An arginine in a loop of the divalent-cation tolerance protein CutA sits amid the site studied here, with a tryptophan and several acidic residues nearby. The binder is an antibody Fv. All structures and binding effects described are computed estimates that await experimental confirmation.

Target sequence: MATGGSRKYLLFFVTGPEDHMRELARKLVEEKLAACVNLINGIKSTYWWEGKVSEDTESLLIIKTESSKAQELISFVRSNHPYRVPEVIGLEINTGNPEYLNWILESLNIK

Starting design: VH: EVQLVESGGGLVQPGGSLRLSCAASGFDIYFVFMDWVRQAPGKGLEWVADVYALVGQIIYNQRFKGRFTLSVDRSKNTLYLQMNSLRAEDTAVYYCARSEPKQRGFDYWGQGTLVTVSS VL: DIQMTQSPSSLSASVGDRVTITCKASQDITFFLAWYQQKPGKAPKLLIYSGEYLHTGVPSRFSGSGSGTDFTLTISSLQPEDFATYYCQQSHSDPWTFGQGTKVEIK

Folding the sequences together gives this model.
């Protein structure tokens, strides 16, 4: 970021079985793809499947990262998830505590 | 109830063609992965092709080098395998199989249809 | 192509025995490994997917473990209905490949 160009901070949501979500959270931080990952267990996923409304109990990861990591993060989740088509969806963080946002960059080794 | 029923197998001469069908019921094949897997008599399992119709993705085992074509007719909820330029080595029971997006395995299989390629 | 090598190719066992079947991949497949059971004249049935997850309706005596290149299917106490051929299958890279099979027979 030599000229102070704009930068996008991202939240990603990933869902799946608890044991794999816990391991994935650790790997994402170790690989410098995420600065922080929150794990929320016991979520209920409700959806149509085979002609009826179905419900699963899963876990949710909330992933804080930066736009330069997004493509690699999505690929890494796809390669390390027990589902063949995992939920990995991203949102842009439009505003936040500047000190925390800077911490995201430092944690990811982004200059 | 989920069912997969294969048909279209039979005896064919080398160089010939066959079209296999897999009629699915109990689910919409558009929202799952559908595959063909074959097994030569007394031998193991060999993956042939996979389709995820929702996104238009088809993947073939390159070993079959354009001789086999997989297609889906959603209105009939049916998966097809067009096999051309058949060889004796293509003799096998052909299974269709299903995989859900939330797993990496074939949870339902049809009964299989036998293809015999013989002069 | 990723080659999947099962050991042993066959084994004889008695009801109640603990049976272990291994599957080795020629390269790292993370945990993208499934196990199937096949009886003569029947289609395969899914037992384990993604290395360790038991498919719905499969008895708890079946378990899967491993990651990377080395995977194991264990039957903790063999039952009469478990005499069958078992296959592993990787779904990491196309073409997806199966092991050669392990036949479990009555001793």
């Amino acid at each position: 970021m030599a000229t102070g160009g704009s930068r996008k901070y991202l939240l990603f949501f990933v869902t799946g079985p608890e044991d794999h979500m816990r391991e994935l959270a650790r790997k994402l931080v170790e690989e410098k793809l995420a600065a922080c990952v929150n794990l929320i267990n016991g979520i209920k996923s409700t959806y149509w499947w085979e002609g009826k409304v179905s419900e699963d109990t899963e876990s949710l990861l909330i992933i804080k990262t930066e736009s330069s990591k997004a493509q690699e993060l999505i690929s890494f989740v796809r390669s390390n998830h027990p589902y063949r088509v995992p939920e990995v969806i991203g949102l842009e963080i439009n505003t936040g505590n500047p000190e925390y946002l800077n911490w995201i960059l430092e944690s990811l080794n982004i200059k | 109830e989920v069912q997969l029923v294969e048909s279209g197998g039979g005896l064919v001469q080398p160089g010939g063609s066959l079209r296999l069908s897999c009629a699915a019921s109990g689910f919409d094949i558009y929202f799952v992965f559908m595959d063909w897997v074959r097994q030569a008599p007394g031998k193991g399992l060999e993956w042939v092709a996979d389709v995820y119709a929702l996104v238009g993705q088809i993947i073939y085992n390159q070993r079959f080098k354009g001789r086999f074509t997989l297609s889906v007719d959603r209105s009939k909820n049916t998966l097809y395998l067009q096999m051309n330029s058949l060889r004796a080595e293509d003799t096998a029971v052909y299974y269709c199989a299903r995989s859900e997006p939330k797993q990496r395995g074939f949870d339902y299989w049809g009964q299989g249809t036998l293809v015999t390629v013989s002069s | 192509d990723i080659q999947m090598t099962q050991s042993p190719s066959s084994l004889s066992a008695s009801v109640g025995d603990r049976v272990t079947i291994t599957c080795k991949a020629s390269q790292d497949i993370t945990f993208f490994l499934a196990w199937y059971q096949q009886k003569p004249g029947k289609a395969p049935k899914l037992l384990i997917y993604s290395g360790e997850y038991l498919h719905t309706g499969v008895p708890s005596r079946f378990s899967g473990s491993g990651s990377g290149t080395d995977f194991t299917l264990t039957i903790s106490s063999l039952q009469p209905e478990d005499f069958a051929t078992y296959y592993c299958q990787q779904s990491h890279s196309d073409p997806w490949t199966f092991g050669q099979g392990t036949k479990v027979e009555i001793k």

Numbering is sequential along each chain. The prefixes H: and L: mark the binder's heavy and light chains, and unprefixed residues belong to the target. At the start, the arginine, Arg84, pairs with H:Asp50 and lies against H:Phe33, H:Arg104 and L:Trp96. CDR-H3 also reaches Trp49, Glu50, Asp56 and Glu58, while the light chain covers His20 and the stretch from Ser79 to Pro82.

The first candidate, H:D35G + H:R104E, sharply reduces predicted engagement relative to the starting design and yields no reliable pose. H:Asp35 in CDR-H1 only grazes Arg84, but H:Arg104 in CDR-H3 hydrogen-bonds to the backbone of Arg78, His81 and Tyr83. Glutamate cannot donate such bonds, a likely cost, although the glycine may also contribute.

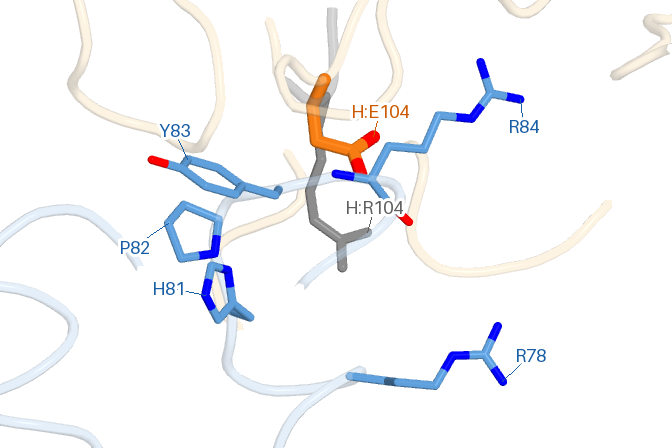
H:R104E beside Arg78 and His81 through Arg84, with the old side chain gray, the new one orange and target residues blue. In every panel, a dashed line is a polar contact in that particular model; the text counts only contacts that most of the models share.

The H:F33G + H:S99R variant is predicted to bind far more weakly, and its placement is uncertain. Glycine removes the CDR-H1 ring that rests on Arg84 and Val85. In CDR-H3, a serine that skims Arg84 becomes a bulky residue of like charge. Either change could unsettle the site.

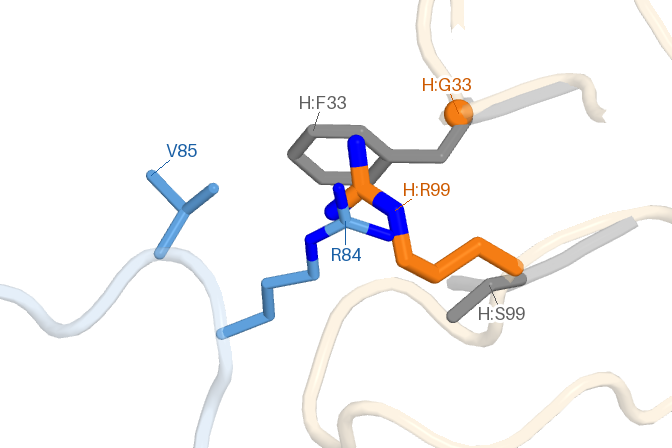
H:F33G + H:S99R near Arg84 and Val85, overlaid on the earlier design's pose.

For L:T30K + L:F32H + L:D94F, the prediction is an improvement. In CDR-L1, histidine trades the phenylalanine's packing on Ser79 for a hydrogen bond to the His81 backbone, and lysine brushes Asn80 as well as Ser79. In CDR-L3, L:Phe94 lightly touches Arg84, where aspartate had no steady contact. The new bond may help, but the substitutions are not tested separately. All three are carried forward.

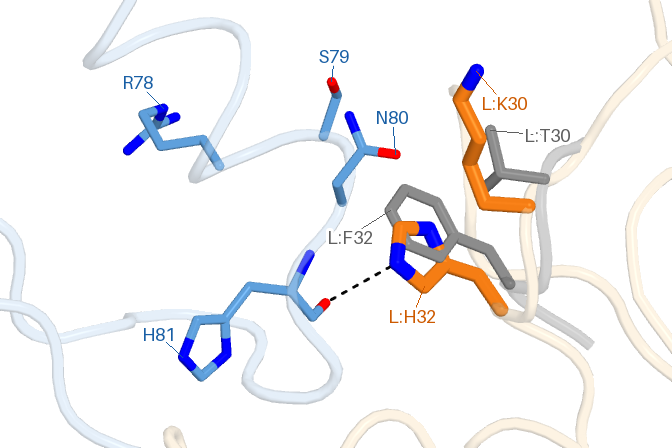
L:F32H and L:T30K beside Arg78, Ser79, Asn80 and His81.

With L:K30R + L:H32F + L:F94V in place, modelled binding is worse than in the best design so far. L:Arg30 gains a hydrogen bond to Asn80, but the restored phenylalanine merely packs on Ser79 through His81, and valine loses touch with Arg84. Elsewhere, L:Trp96 leaves Arg84 and H:Arg104 loses its bond to Tyr83. These losses apparently outweigh the gain.

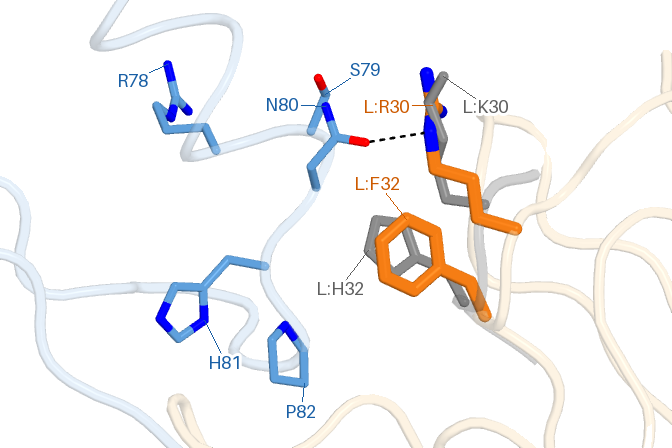
L:H32F and L:K30R beside Arg78 through Pro82.

The computed effect of H:R104K + L:F31Y + L:F94L is a large drop in engagement, with no dependable pose. Lysine keeps the charge but lacks arginine's broad array of hydrogen-bond donors, which may be needed to span several backbone carbonyls. The candidate also adds a hydroxyl to the CDR-L1 ring against His20 and removes the ring at L:94, so the cause remains open.

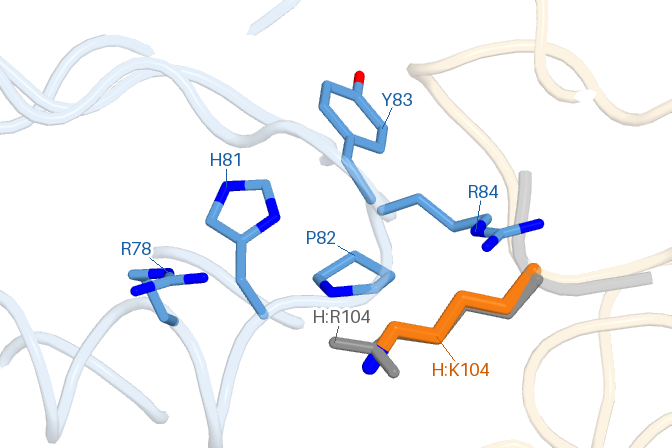
H:R104K beside Arg78 and His81 through Arg84.

All told, the L:F31R variant is expected to bind about as well as the best design so far. Phenylalanine packs on His20, Asn80, His81 and Pro82, whereas arginine keeps only His20 and adds a salt bridge to Glu23. The ion pair seems to offset the lost packing, and L:Phe31 stays.

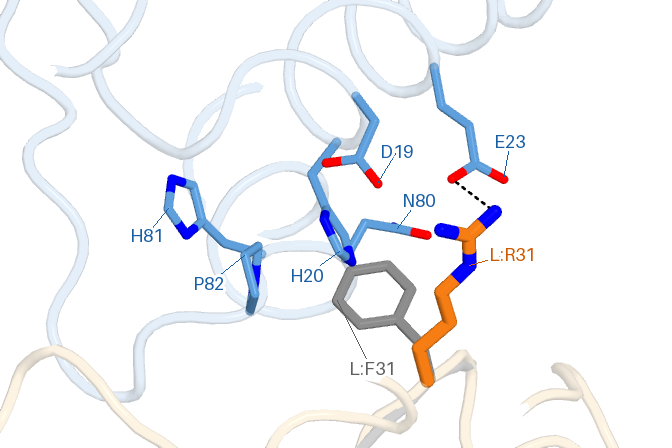
L:F31R among His20, Glu23, Asn80, His81 and Pro82.

The combination H:F33W + H:R104F + L:F31Q is a major predicted setback and finds no convincing pose. Phenylalanine at H:104 cannot donate the backbone hydrogen bonds, and tryptophan may crowd Arg84 and Val85. Glutamine also removes the ring at L:31, though the preceding candidate suggests that ring is dispensable.

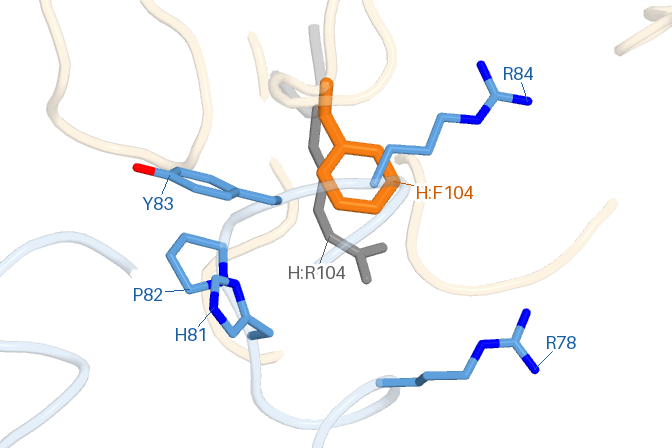
H:R104F beside Arg78 and His81 through Arg84.

With H:F27W + H:D50K, the binder is modelled to bind far worse and cannot be placed reliably. H:Phe27 in CDR-H1 hardly reaches Glu50, whereas H:Asp50 in CDR-H2 forms a salt bridge with Arg84. Turning that attraction into repulsion is the likelier cause.

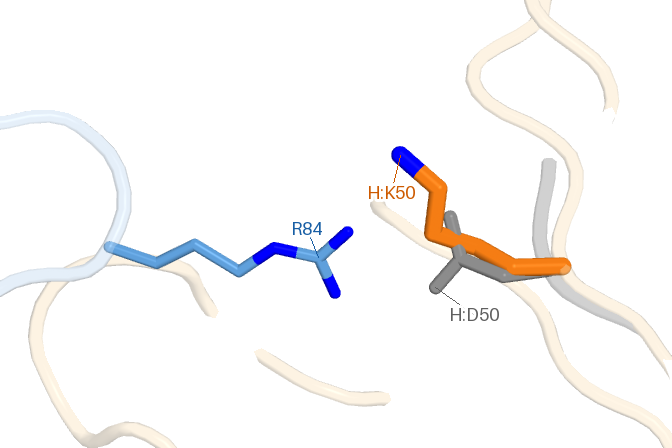
H:D50K near Arg84, overlaid on the earlier design's pose.

Under L:H55Q, predicted engagement is comparable to the best design so far. Neither histidine nor glutamine at this CDR-L2 position makes lasting contact with the target, and the substitution is not kept.

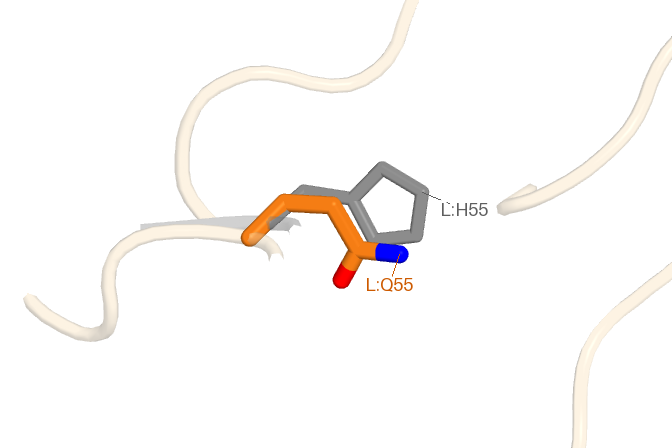
L:H55Q, with no target residue close enough to be drawn.

The H:K102F + L:W96E variant binds more weakly in the prediction. At H:102 in CDR-H3, phenylalanine packs on Tyr47, Trp49 and Tyr83 but gives up lysine's salt bridges to Asp56 and Glu58. At L:96 in CDR-L3, glutamate replaces packing on Arg84 with a salt bridge. L:His32 gains a bond to the Ser79 backbone, while H:Arg104 loses its hold on Pro82 and Tyr83. Leaving two acids without their partner may be costly, though neither substitution is isolated.

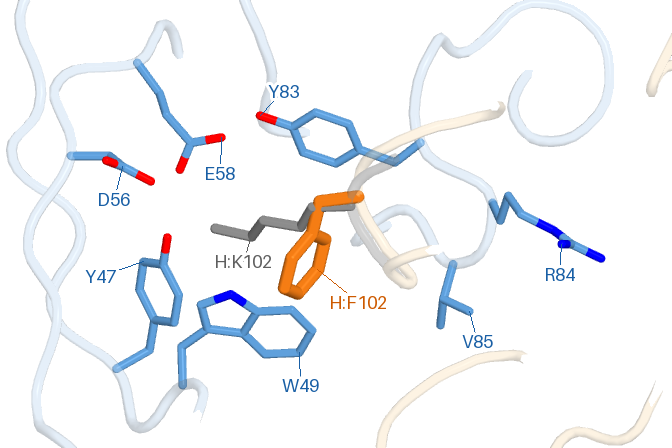
H:K102F among Tyr47, Trp49, Asp56, Glu58 and Tyr83.

H:F27L amounts to a neutral change in computed binding. Leucine, like phenylalanine, only skirts Glu50. A hydrogen bond from L:Ser50 to the Pro82 backbone disappears without evident cost, and H:Phe27 is retained.

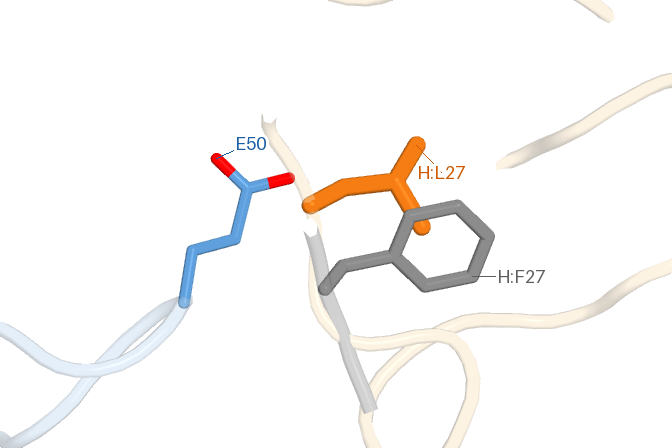
H:F27L near Glu50.

With H:E100L + H:K102R in CDR-H3, expected binding is about the same. Leucine still packs on Trp49 and removes a negative charge close to Glu50. Arginine preserves both salt bridges and the Tyr83 contact while adding Tyr47. However, H:Val32 loses Trp49 and L:Ser50 loses its bond to Pro82, so gains and losses may cancel. The pair is set aside.

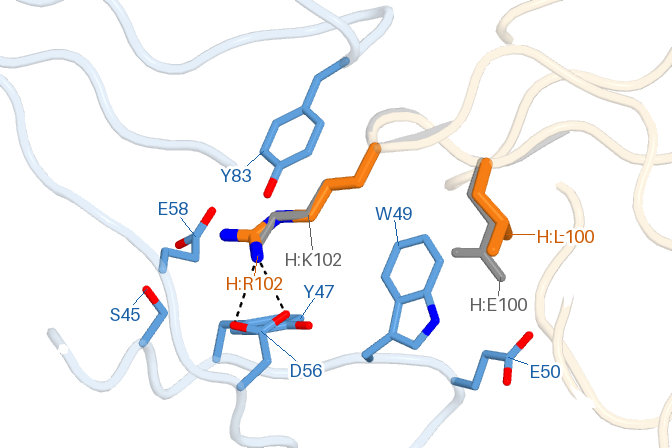
H:K102R + H:E100L beside Tyr47, Trp49, Glu50, Asp56, Glu58 and Tyr83.

The effect of L:F31L + L:E52D on modelled engagement is negligible, and neither is adopted. Leucine holds His20 and Pro82 but releases Asn80 and His81, while either acid at L:52 in CDR-L2 just grazes His20. Position L:31 again appears to manage without a ring.

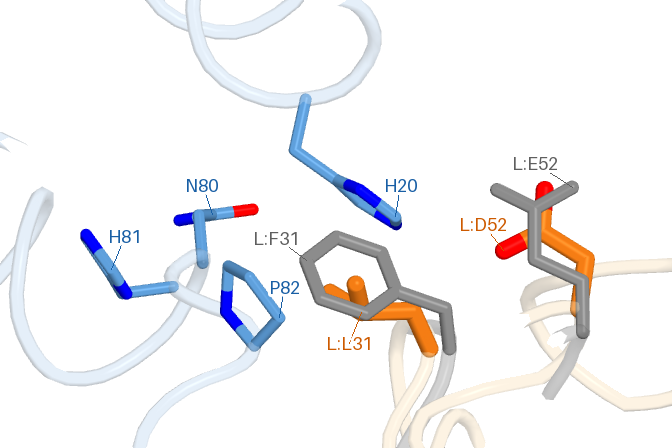
L:F31L + L:E52D near His20, Asn80, His81 and Pro82.

The H:F33L + H:D50G variant is predicted to bind much more weakly, without a trustworthy pose. It removes both the ring against Arg84 and Val85 and the acid paired with Arg84, probably leaving that arginine poorly supported.

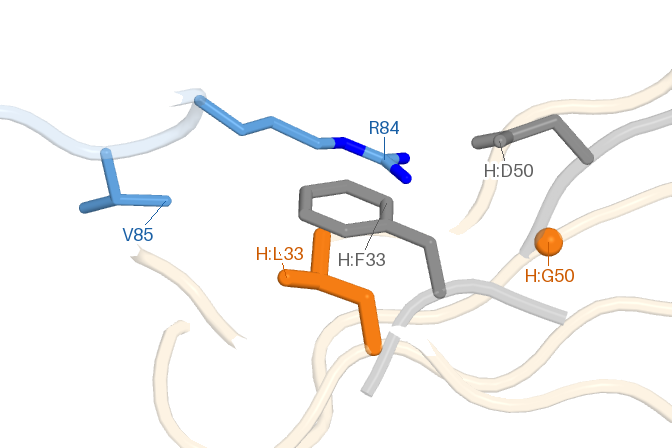
H:F33L + H:D50G beside Arg84 and Val85.

For H:D50Q alone, the computed result is a setback. Glutamine still hydrogen-bonds to Arg84 but cannot form a salt bridge. Together with the lysine and glycine candidates, this suggests that the negative charge itself matters.

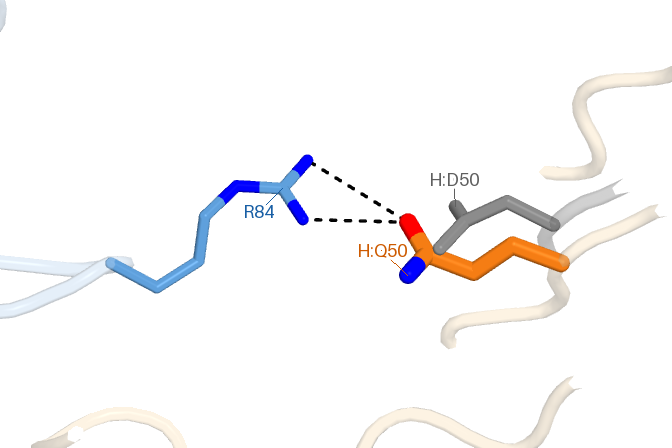
H:D50Q beside Arg84.

With H:S99V + L:H92D in place, predicted binding is better. The direct contacts do not explain why: H:99 still only skims Arg84, and L:92 in CDR-L3 only skims Ser79. Around them, H:Gln103 gains a backbone-to-backbone hydrogen bond with Arg84, L:Lys30 packs on Ser79, and L:His32 bonds to the Ser79 backbone. H:Glu100 no longer sits close to Glu50, though H:Arg104 lets go of Tyr83. The loops may be settling into a better fit, and both substitutions are carried forward.

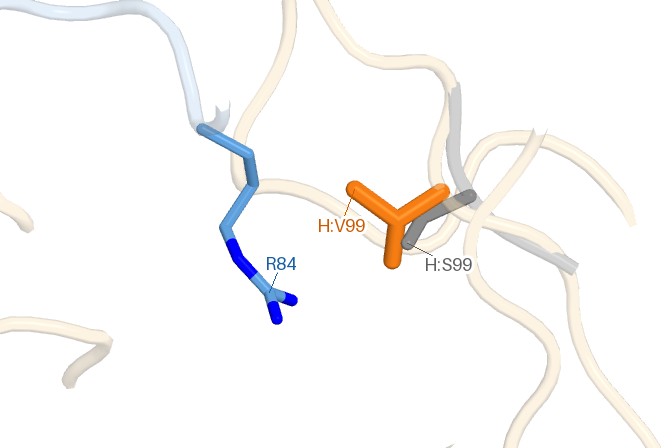
H:S99V near Arg84.

Under H:E100P, predicted engagement improves over the best design so far, and the substitution is kept. Proline packs on Trp49 as glutamate did, and H:Arg98 now joins it there. Charge removal seems an incomplete explanation, since the earlier leucine candidate brought no net gain and the close approach to Glu50 has already gone. Proline may instead stiffen CDR-H3 in a shape suited to Trp49.

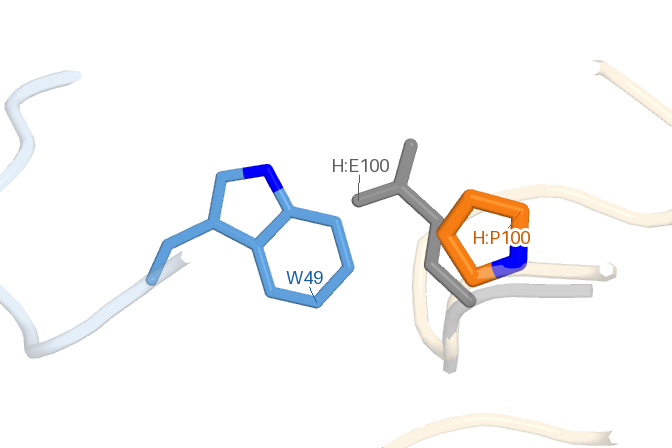
H:E100P against Trp49.

The best design overall carries H:S99V + H:E100P + L:T30K + L:F32H + L:H92D + L:D94F. It is predicted to bind far better than the start, with a confidently modelled interface.

Final design: VH: EVQLVESGGGLVQPGGSLRLSCAASGFDIYFVFMDWVRQAPGKGLEWVADVYALVGQIIYNQRFKGRFTLSVDRSKNTLYLQMNSLRAEDTAVYYCARVPPKQRGFDYWGQGTLVTVSS VL: DIQMTQSPSSLSASVGDRVTITCKASQDIKFHLAWYQQKPGKAPKLLIYSGEYLHTGVPSRFSGSGSGTDFTLTISSLQPEDFATYYCQQSDSFPWTFGQGTKVEIK

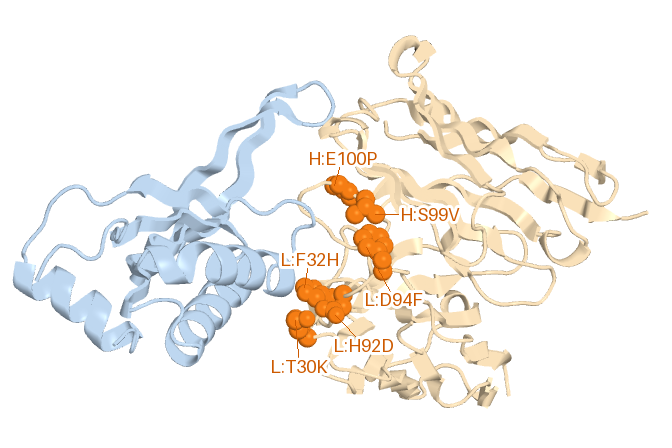
The whole final complex, with the target pale blue, the binder pale orange and side chains that differ from the start as orange spheres.

The predictions favor a binder that surrounds Arg84 with an acid at H:50 and aromatic rings at H:33 and L:96, while the CDR-H3 backbone bonds to Arg84 and Val85. They also favor arginine at H:104, facing the backbone of Arg78 and His81. The evidence for the acid is the most direct, since the other three positions change only alongside further substitutions.

Around this core, the models prefer positive charges at H:98 for Glu50 and at H:102 for Asp56 and Glu58, where lysine or arginine serves. Proline at H:100 suits Trp49, and histidine at L:32 offers a hydrogen bond to the backbone around Ser79 and His81. Valine at H:99, lysine at L:30, aspartate at L:92 and phenylalanine at L:94 belong to favorable combinations, while L:31 tolerates aromatic, aliphatic or basic side chains. The changes to avoid, on these predictions, are neutralizing or reversing H:Asp50, replacing H:Arg104 or H:Phe33, and trading the charge at H:102 for hydrophobic packing.